The target is an SRPBCC domain-containing protein from a bacterium.

Target sequence: MIPRPDHHKRPLACSCERVVSTSPELLFEAWTIGFDRWFAQPGTLAMQAEPGRPFFFYNREEWGRHPHYGRFLALDEARLIEMTWLTGDGSDVGTQGAETILKISLESVAEGTLVNLHHSGFVSEASRDAHAENWPLALDELANALAD

Starting binder, a nanobody, with both chains numbered sequentially as shown: QVQLVESGGGLVQAGGSLRLSCAASGRTFSTKYMGWFRQAPGKEREIVGAINLGDDKTYYADSVRGRVTISRDYAQNTVYLQMNSLKPEDTAVYYCAATDRWIIFGLNLELVFDYWGQGTQVTVSS

Structure prediction before any mutation:
């Protein structure tokens, strides 16, 4: 059994969703072994995409090299990616050492795939609000990266 | 609202240097980042670099890394882009931009920046 963070005292969360005109399989790849093709700095992804295993990468160099890391909690091919999510930049709006949880759910729909993103366990409203503001822009980048 | 005015553009020989200025005015107390973008004819606008106004941390695009420096003057509320070793490929309209939003992923940077100057032309001759 993979240990999960206890968010009893950190109930803050945000969610967003986006329909992306591609398959659930390609989206699952993009959130695992393909993460450095759209989100992470290319070549910095260290990942074992299996439950309980770690991941690590730097964000894009245009925005400073700071680590993003965590461990997978659940993986269901083409349906679910759930991971802890930590950042190491020391920012007031980062995770500040707390183990947050990022959950990506993928569902086939007529127009493509519905990507549902839920991120929880923030240390502060400022961190939650910054992530709520930034995740939709990341999903736009994902959609653009997978467009032919 | 924030108003941004660029200056310092012009014609320069390849290998030369140029310093752009961006003066900010208006309601700037919430502004978290100021930056520089450029757009060459027929190309998409791209980030050149940015500075976090809270801690002066700077960010640079790979295409200009090592050739540009962003700095600021607190007294003048002005951000500078020093460009050295200019190449004909640096020919573009350069825009100052600013945002009141936190940037934590570094993705879709053009969409994150809410305030834009009118641009200043830089032309690098061979």
């Amino acid at each position: 059994m993979i240990p999960r963070p206890d968010h009893h005292k950190r109930p803050l969360a945000c969610s967003c969703e986006r329909v992306v005109s591609t398959s659930p399989e390609l989206l699952f790849e993009a959130w695992t072994i393909g993460f450095d093709r759209w989100f992470a700095q290319p070549g910095t992804l260290a990942m074992q995409a299996e439950p309980g295993r770690p991941f690590f990468f730097y964000n894009r160099e245009e925005w400073g090299r700071h680590p993003h890391y965590g461990r997978f909690l659940a993986l269901d091919e083409a349906r679910l990616i759930e991971m802890t999510w930590l950042t190491g930049d020391g920012s007031d709006v980062g995770t500040q050492g707390a183990e947050t949880i990022l959950k990506i759910s993928l569902e086939s729909v007529a127009e493509g795939t519905l990507v549902n993103l839920h991120h929880s366990g923030f240390v502060s409203e400022a961190s939650r609000d910054a992530h709520a503001e930034n995740w939709p822009l990341a999903l736009d980048e994902l959609a653009n990266a997978l467009a032919d | 609202q924030v108003q941004l005015v660029e200056s310092g553009g012009g014609l320069v020989q390849a290998g030369g240097s140029l310093r752009l200025s961006c003066a900010a005015s208006g309601r700037t107390f919430s502004t978290k980042y100021m930056g520089w973008f450029r757009q060459a004819p027929g190309k998409e606008r791209e980030i050149v670099g940015a500075i976090n106004l809270g801690d002066d941390k700077t960010y640079y695009a790979d295409s200009v890394r090592g050739r540009v420096t962003i700095s600021r003057d607190y007294a003048q509320n002005t951000v500078y882009l020093q460009m050295n070793s200019l190449k004909p490929e640096d020919t573009a309209v350069y825009y100052c931009a600013a945002t009141d939003r936190w940037i934590i992923f570094g993705l879709n940077l053009e969409l994150v920046f809410d305030y834009w100057g009118q641009g200043t032309q830089v032309t690098v001759s061979s």

Nothing here was measured at the bench; the structures and the effects on binding are all computed predictions.

Once tyrosine 33 to methionine and tyrosine 59 to leucine are both in the starting sequence, predicted affinity will be lower. In that first parent sequence, Tyr33 in CDR1 and Tyr59 in CDR2 both lie against the target's loop residue Trp63, and Tyr59 also reaches Glu62 and Gly64. Met33 has no lasting contact with the target, and Leu59 keeps only Trp63. The binder's Asn108 also loses its side-chain hydrogen bond to the backbone of the target's Leu137. A likely reason is the loss of aromatic surface against a tryptophan, though the two edits cannot be separated. The parent sequence stands.

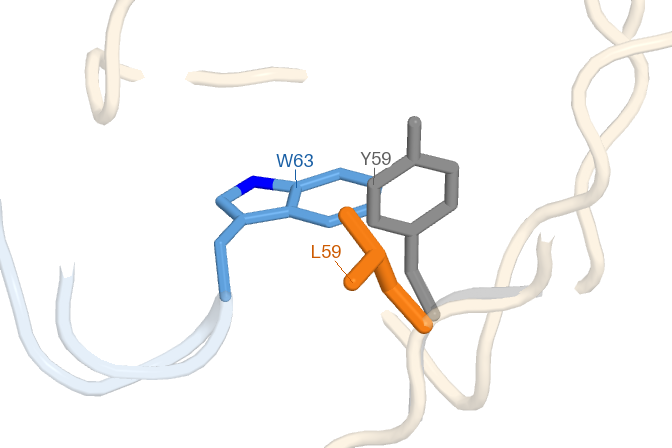
Tyrosine 59 to leucine beside the target's Trp63, with the old binder laid onto the new pose: old side chain gray, new one orange, target residue blue. In every panel, a dashed line is a polar contact in that particular model; the discussion ignores those that don't recur across predictions.

Aspartate 100 to glutamate, together with leucine 107 to phenylalanine, is predicted to be favorable for binding. Both positions are in CDR3. Residue 100 has no steady contact with the target before or after, while residue 107 sits against the target's Phe39 and its helix residues Ala138 and Glu141. Phe107 keeps those three, gives up Arg60 and gains Leu137. The larger aromatic side chain probably suits this largely greasy patch, but the pair was computed together, so the credit stays shared. This design becomes the parent sequence.

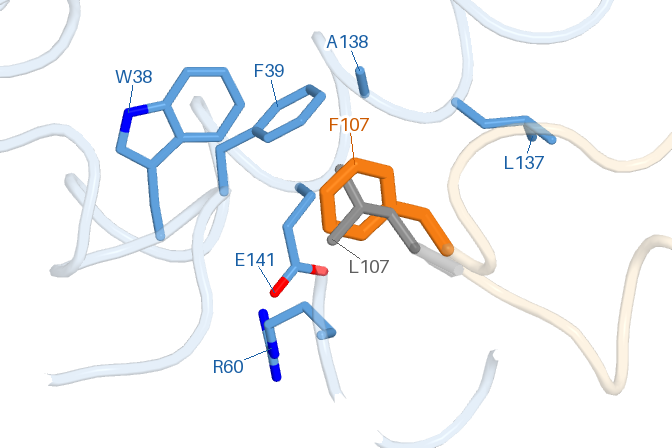
Leucine 107 to phenylalanine, with the target's Trp38, Phe39, Arg60, Leu137, Ala138 and Glu141.

Computed for lysine 57 to asparagine with phenylalanine 107 to tryptophan: weaker binding to the target. In the parent sequence, the side chain of Lys57, in CDR2, hydrogen-bonds to the backbone of the target's Asp89. Asn57 loses that bond and only grazes Gly90 and Ser91. Trp107 gains contact with Trp38 and Glu61, including a hydrogen bond to Glu61, but gives up Leu137. The shorter side chain at 57 may be what costs affinity, yet an oversized ring at 107 could contribute as well. Neither edit is kept.

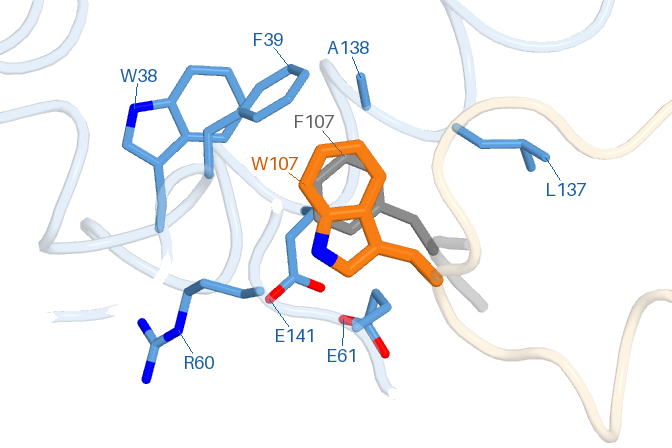
Phenylalanine 107 to tryptophan, with the target's Trp38, Phe39, Arg60, Glu61, Leu137, Ala138 and Glu141.

A change is made to the binder: tyrosine 33 to proline. The predicted outcome for binding is a decline. Pro33 still rests against the target's Trp63, as Tyr33 does, so the contact survives in name. What goes is the aromatic ring, and a small, non-aromatic side chain probably offers the tryptophan a poorer partner. Tyr33 stays in the parent sequence.

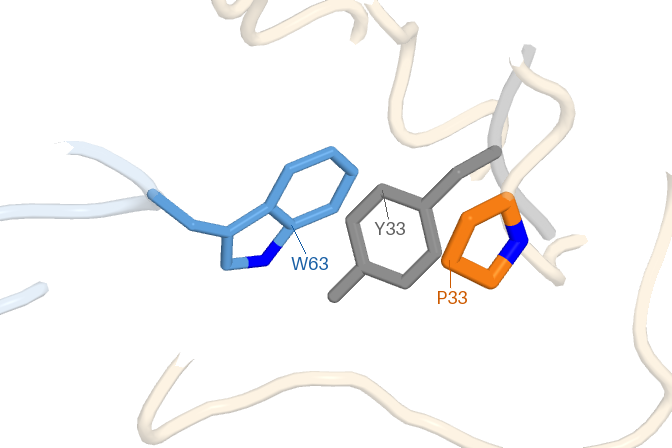
Tyrosine 33 to proline beside the target's Trp63.

Once isoleucine 104 to histidine is in the sequence, predicted affinity will be much lower. Ile104, in CDR3, lies against Ala130, His131 and Asn134 on a target helix, and its backbone hydrogen-bonds to Asn134. The model cannot place His104 with confidence, so its contacts are unknown. The likely problem is polarity: histidine is a poor substitute for a purely hydrophobic side chain here. The parent sequence is unchanged.

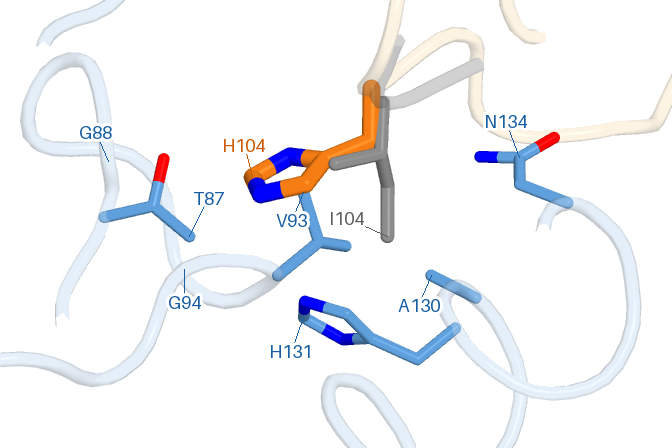
Isoleucine 104 to histidine, with the target's Thr87, Gly88, Val93, Gly94, Ala130, His131 and Asn134.

Isoleucine 104 to leucine is predicted to be favorable for binding. Leu104 touches the same three target residues, Ala130, His131 and Asn134, and keeps the backbone hydrogen bond to Asn134. Elsewhere, the binder's Asp62 now comes near the target's Glu62, a pairing of like charges that should not help. The contacts therefore do not explain the gain; they show only that this site accepts another hydrophobic side chain of the same size, branched differently. Leu104 is carried forward in the new parent sequence.

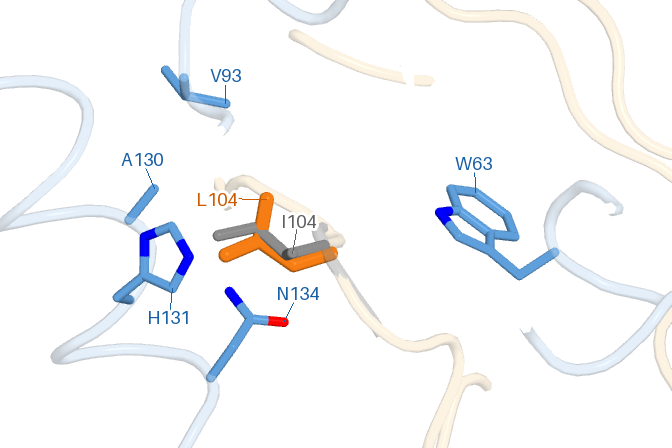
Isoleucine 104 to leucine, with the target's Trp63, Val93, Ala130, His131 and Asn134.

Computed for tyrosine 59 to glutamate: essentially unaltered binding to the target. Tyr59 covers the target's Trp63 and Gly64. Glu59 stays on Trp63, leaves Gly64, and reaches His66 with both contact and a hydrogen bond. Within the binder, Asp62 now forms a salt bridge with Arg65; it touches the target's Glu61 and is no longer close to Glu62. The new polar contact may roughly offset the lost aromatic surface. With no predicted gain, Tyr59 remains.

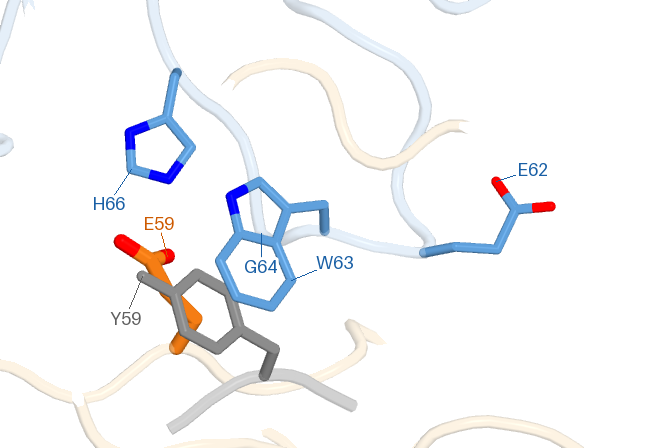
Tyrosine 59 to glutamate, with the target's Glu62, Trp63, Gly64 and His66.

A change is made to the binder: tyrosine 59 to glutamate again, now with leucine 109 to phenylalanine. The predicted outcome for binding is no real change. Glu59 makes the same contacts with Trp63 and His66, and Phe109, in CDR3, stays on Trp63 as Leu109 does. Around them, the binder's Ile47 gains Glu62 and Trp63, while Arg65 loses its side-chain hydrogen bond to the backbone of Glu61 and Ile103 loses its backbone bond to Trp63. Gains and losses seem to cancel, and the parent sequence stays as it was.

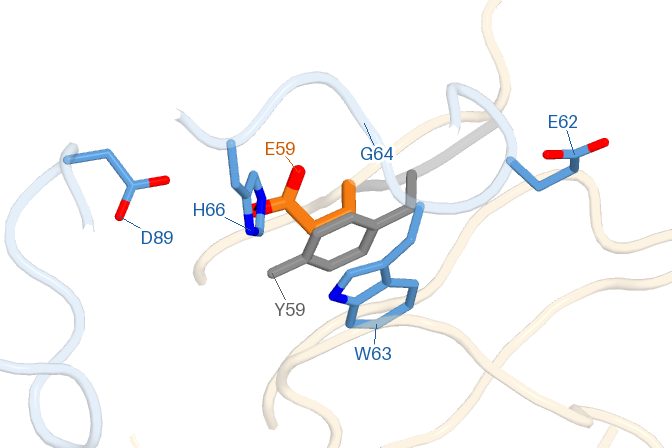
Tyrosine 59 to glutamate, in the design that also carries leucine 109 to phenylalanine, with the target's Glu62, Trp63, Gly64, His66 and Asp89.

Once isoleucine 103 to leucine and asparagine 108 to serine are in the sequence, predicted affinity will be lower. Both residues are in CDR3. Leu103 still covers the target's Trp63, but the backbone hydrogen bond that Ile103 makes there is gone. Asn108 brushes Leu137, Asp140 and Glu141; the smaller Ser108 reaches only Leu137, and only marginally. Arg65 also loses its bond to the backbone of Glu61. Fewer hydrogen bonds may explain the decline, but the two edits cannot be told apart. Both are dropped.

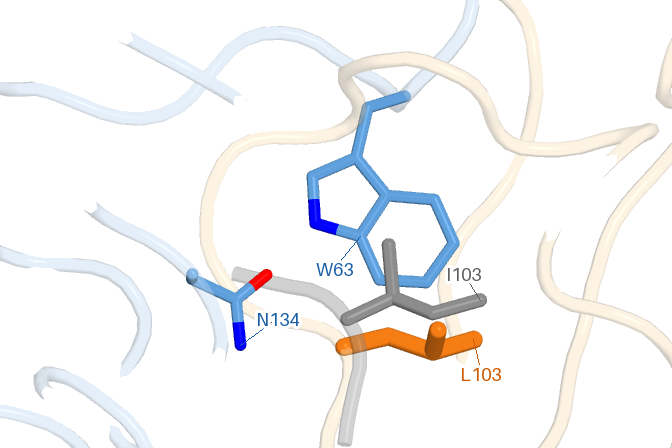
Isoleucine 103 to leucine, with the target's Trp63 and Asn134.

Phenylalanine 105 to tryptophan is predicted to be favorable for binding. In CDR3, Phe105 is surrounded by the target's Phe39, His68, Asn134, Trp135 and Ala138. Trp105 keeps this setting, adds contact with His131 and forms a hydrogen bond to His68. The bond from Arg65 to the backbone of Glu61 is lost, as is the closeness of the binder's Asp62 to that same glutamate. Tryptophan is both a large aromatic and able to hydrogen-bond, which probably suits this mixed pocket. Trp105 enters the parent sequence.

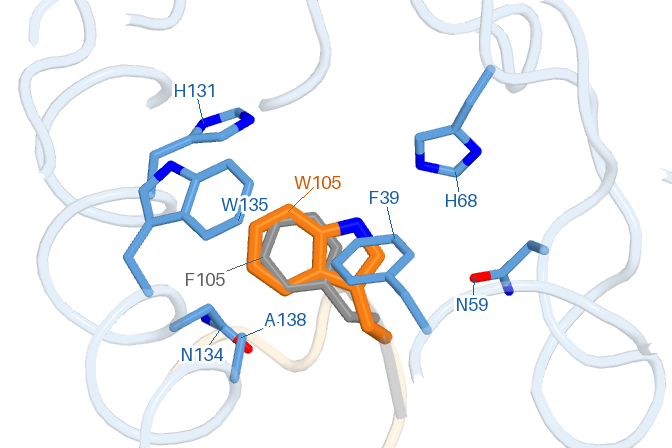
Phenylalanine 105 to tryptophan, with the target's Phe39, Asn59, His68, His131, Asn134, Trp135 and Ala138.

Computed for phenylalanine 107 to valine: much weaker binding to the target. Phe107 spans Phe39, Arg60, Leu137, Ala138 and Glu141 of the target. Val107 holds on to Glu141 alone, and a new contact between Leu104 and Val93 does not make up for it. Valine is hydrophobic but probably too small to fill this site. Phe107 stays.

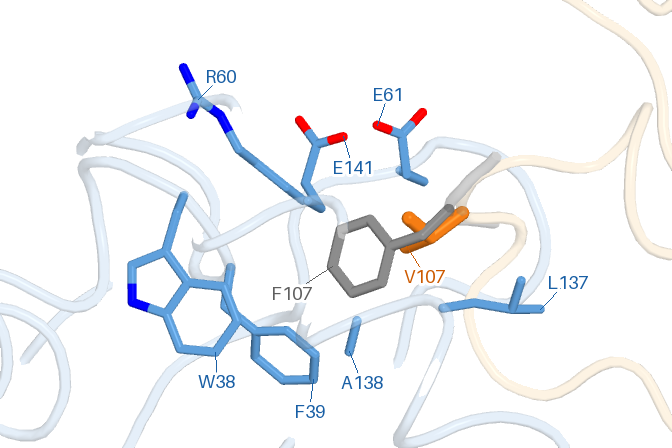
Phenylalanine 107 to valine, with the target's Trp38, Phe39, Arg60, Glu61, Leu137, Ala138 and Glu141.

A change is made to the binder: tyrosine 59 to glycine and leucine 104 to arginine. The predicted outcome for binding is a steep decline. Neither new residue can be placed reliably, so the parent's contacts are the only guide: Tyr59 on Trp63 and Gly64, and Leu104 on Ala130, His131 and Asn134. A charged side chain in place of leucine is a plausible cause, but removing the side chain at 59 may add to the loss. The parent sequence is retained.

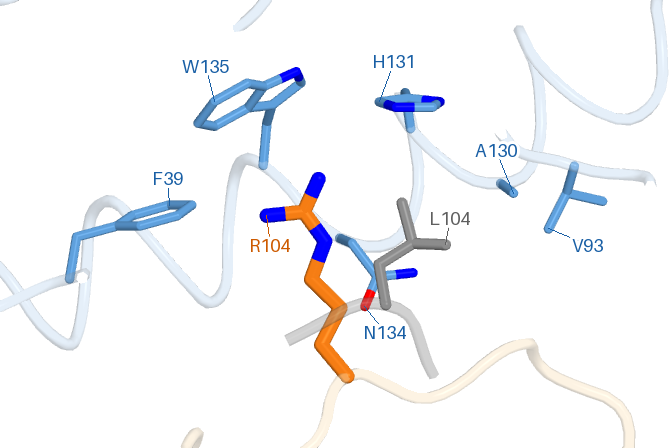
Leucine 104 to arginine, laid onto the earlier design's pose, with the target's Phe39, Val93, Ala130, His131, Asn134 and Trp135.

Once tryptophan 102 to tyrosine and valine 112 to aspartate are in the sequence, predicted affinity will be much lower. Tyr102, in CDR3, still touches the target's Val93 and Ala130 and keeps its backbone hydrogen bond to Asn134, but not the one to Glu133. Residue 112 is only marginally near Leu137 either way. Phe107 also loses Leu137, and so does the side chain of Asn108, which had bonded to its backbone. A charge placed near a leucine is one possible cause, though the smaller ring at 102 cannot be excluded. Both edits are set aside.

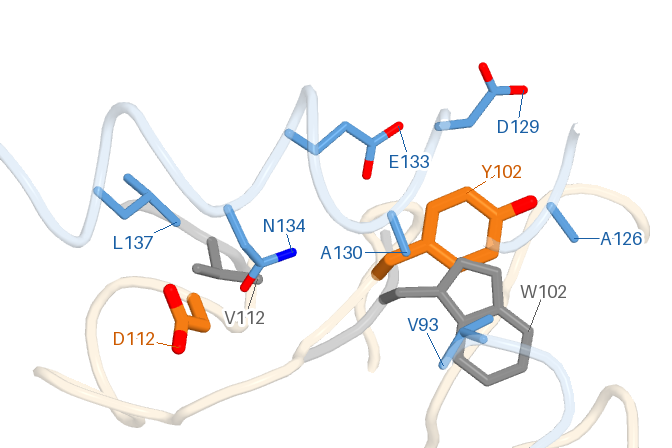
Tryptophan 102 to tyrosine and valine 112 to aspartate, with the target's Val93, Ala126, Asp129, Ala130, Glu133, Asn134 and Leu137.

Leucine 104 to aspartate is predicted to be strongly unfavorable for binding. Leu104 rests on Ala130, His131 and Asn134, with its backbone bonded to Asn134; Asp104 has no reliable modelled position. Tested alone, this edit suggests that a charged side chain is poorly tolerated where leucine's hydrophobic one sits. Leu104 remains in the parent sequence.

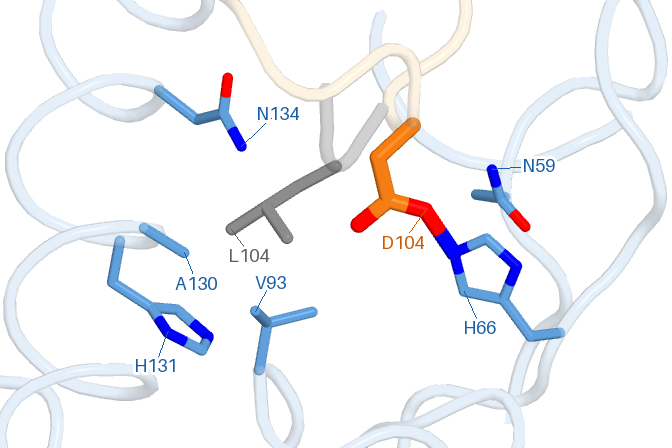
Leucine 104 to aspartate, with the target's Asn59, His66, Val93, Ala130, His131 and Asn134.

Computed for leucine 109 to phenylalanine, this time alone: weaker binding to the target. Phe109 still covers Trp63, while Trp105 gains Asn59 and Phe107 gains Glu61. The side chain of Asn108, however, loses its hydrogen bond to the backbone of Leu137. The bulkier ring may disturb its neighbors. Alongside Glu59, before Trp105 was present, the same edit looked neutral, so its cost may depend on its surroundings. Leu109 is kept.

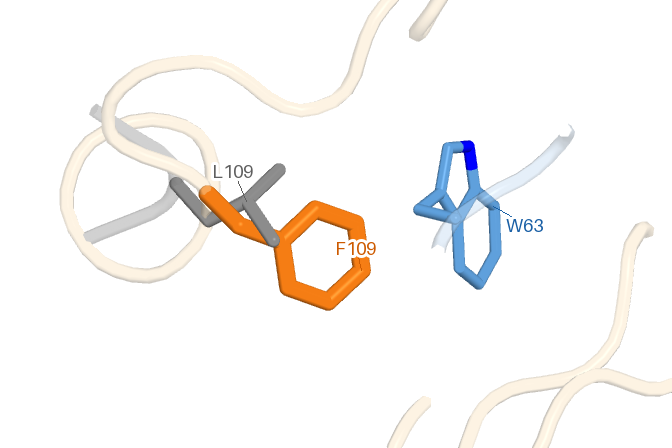
Leucine 109 to phenylalanine beside the target's Trp63.

The best design overall is therefore the parent sequence that gained Trp105. It differs from the start by Glu100, Leu104, Trp105 and Phe107, and its predicted binding is far better.

Final sequence: QVQLVESGGGLVQAGGSLRLSCAASGRTFSTKYMGWFRQAPGKEREIVGAINLGDDKTYYADSVRGRVTISRDYAQNTVYLQMNSLKPEDTAVYYCAATERWILWGFNLELVFDYWGQGTQVTVSS

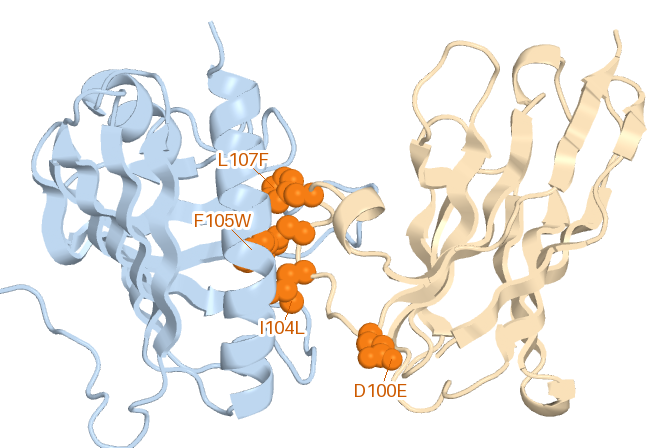
The whole final complex, target pale blue and binder pale orange, with the side chains that differ from the start as orange spheres.

The predictions favor a binder that meets this target mainly through CDR3. Position 104, against Ala130, His131 and Asn134, calls for a hydrophobic side chain: leucine is favored over isoleucine, histidine and aspartate each cost heavily, and arginine does so in a paired design. Position 105 favors tryptophan, which combines broad aromatic contact with a hydrogen bond to His68. Position 107 favors phenylalanine. Valine is too small, while the cases against leucine and tryptophan are less certain because each comparison included a second edit.

Around the target's Trp63, tyrosine is the best choice tried at position 33, and leucine at 109 is safer than phenylalanine. Position 59 is more forgiving, since glutamate does about as well as tyrosine. Keeping Lys57, Trp102, Ile103, Asn108 and Val112 is prudent, although their replacements were only computed in pairs. Above all, the predictions advise against putting charge or strong polarity at 104, or shrinking the side chain at 107.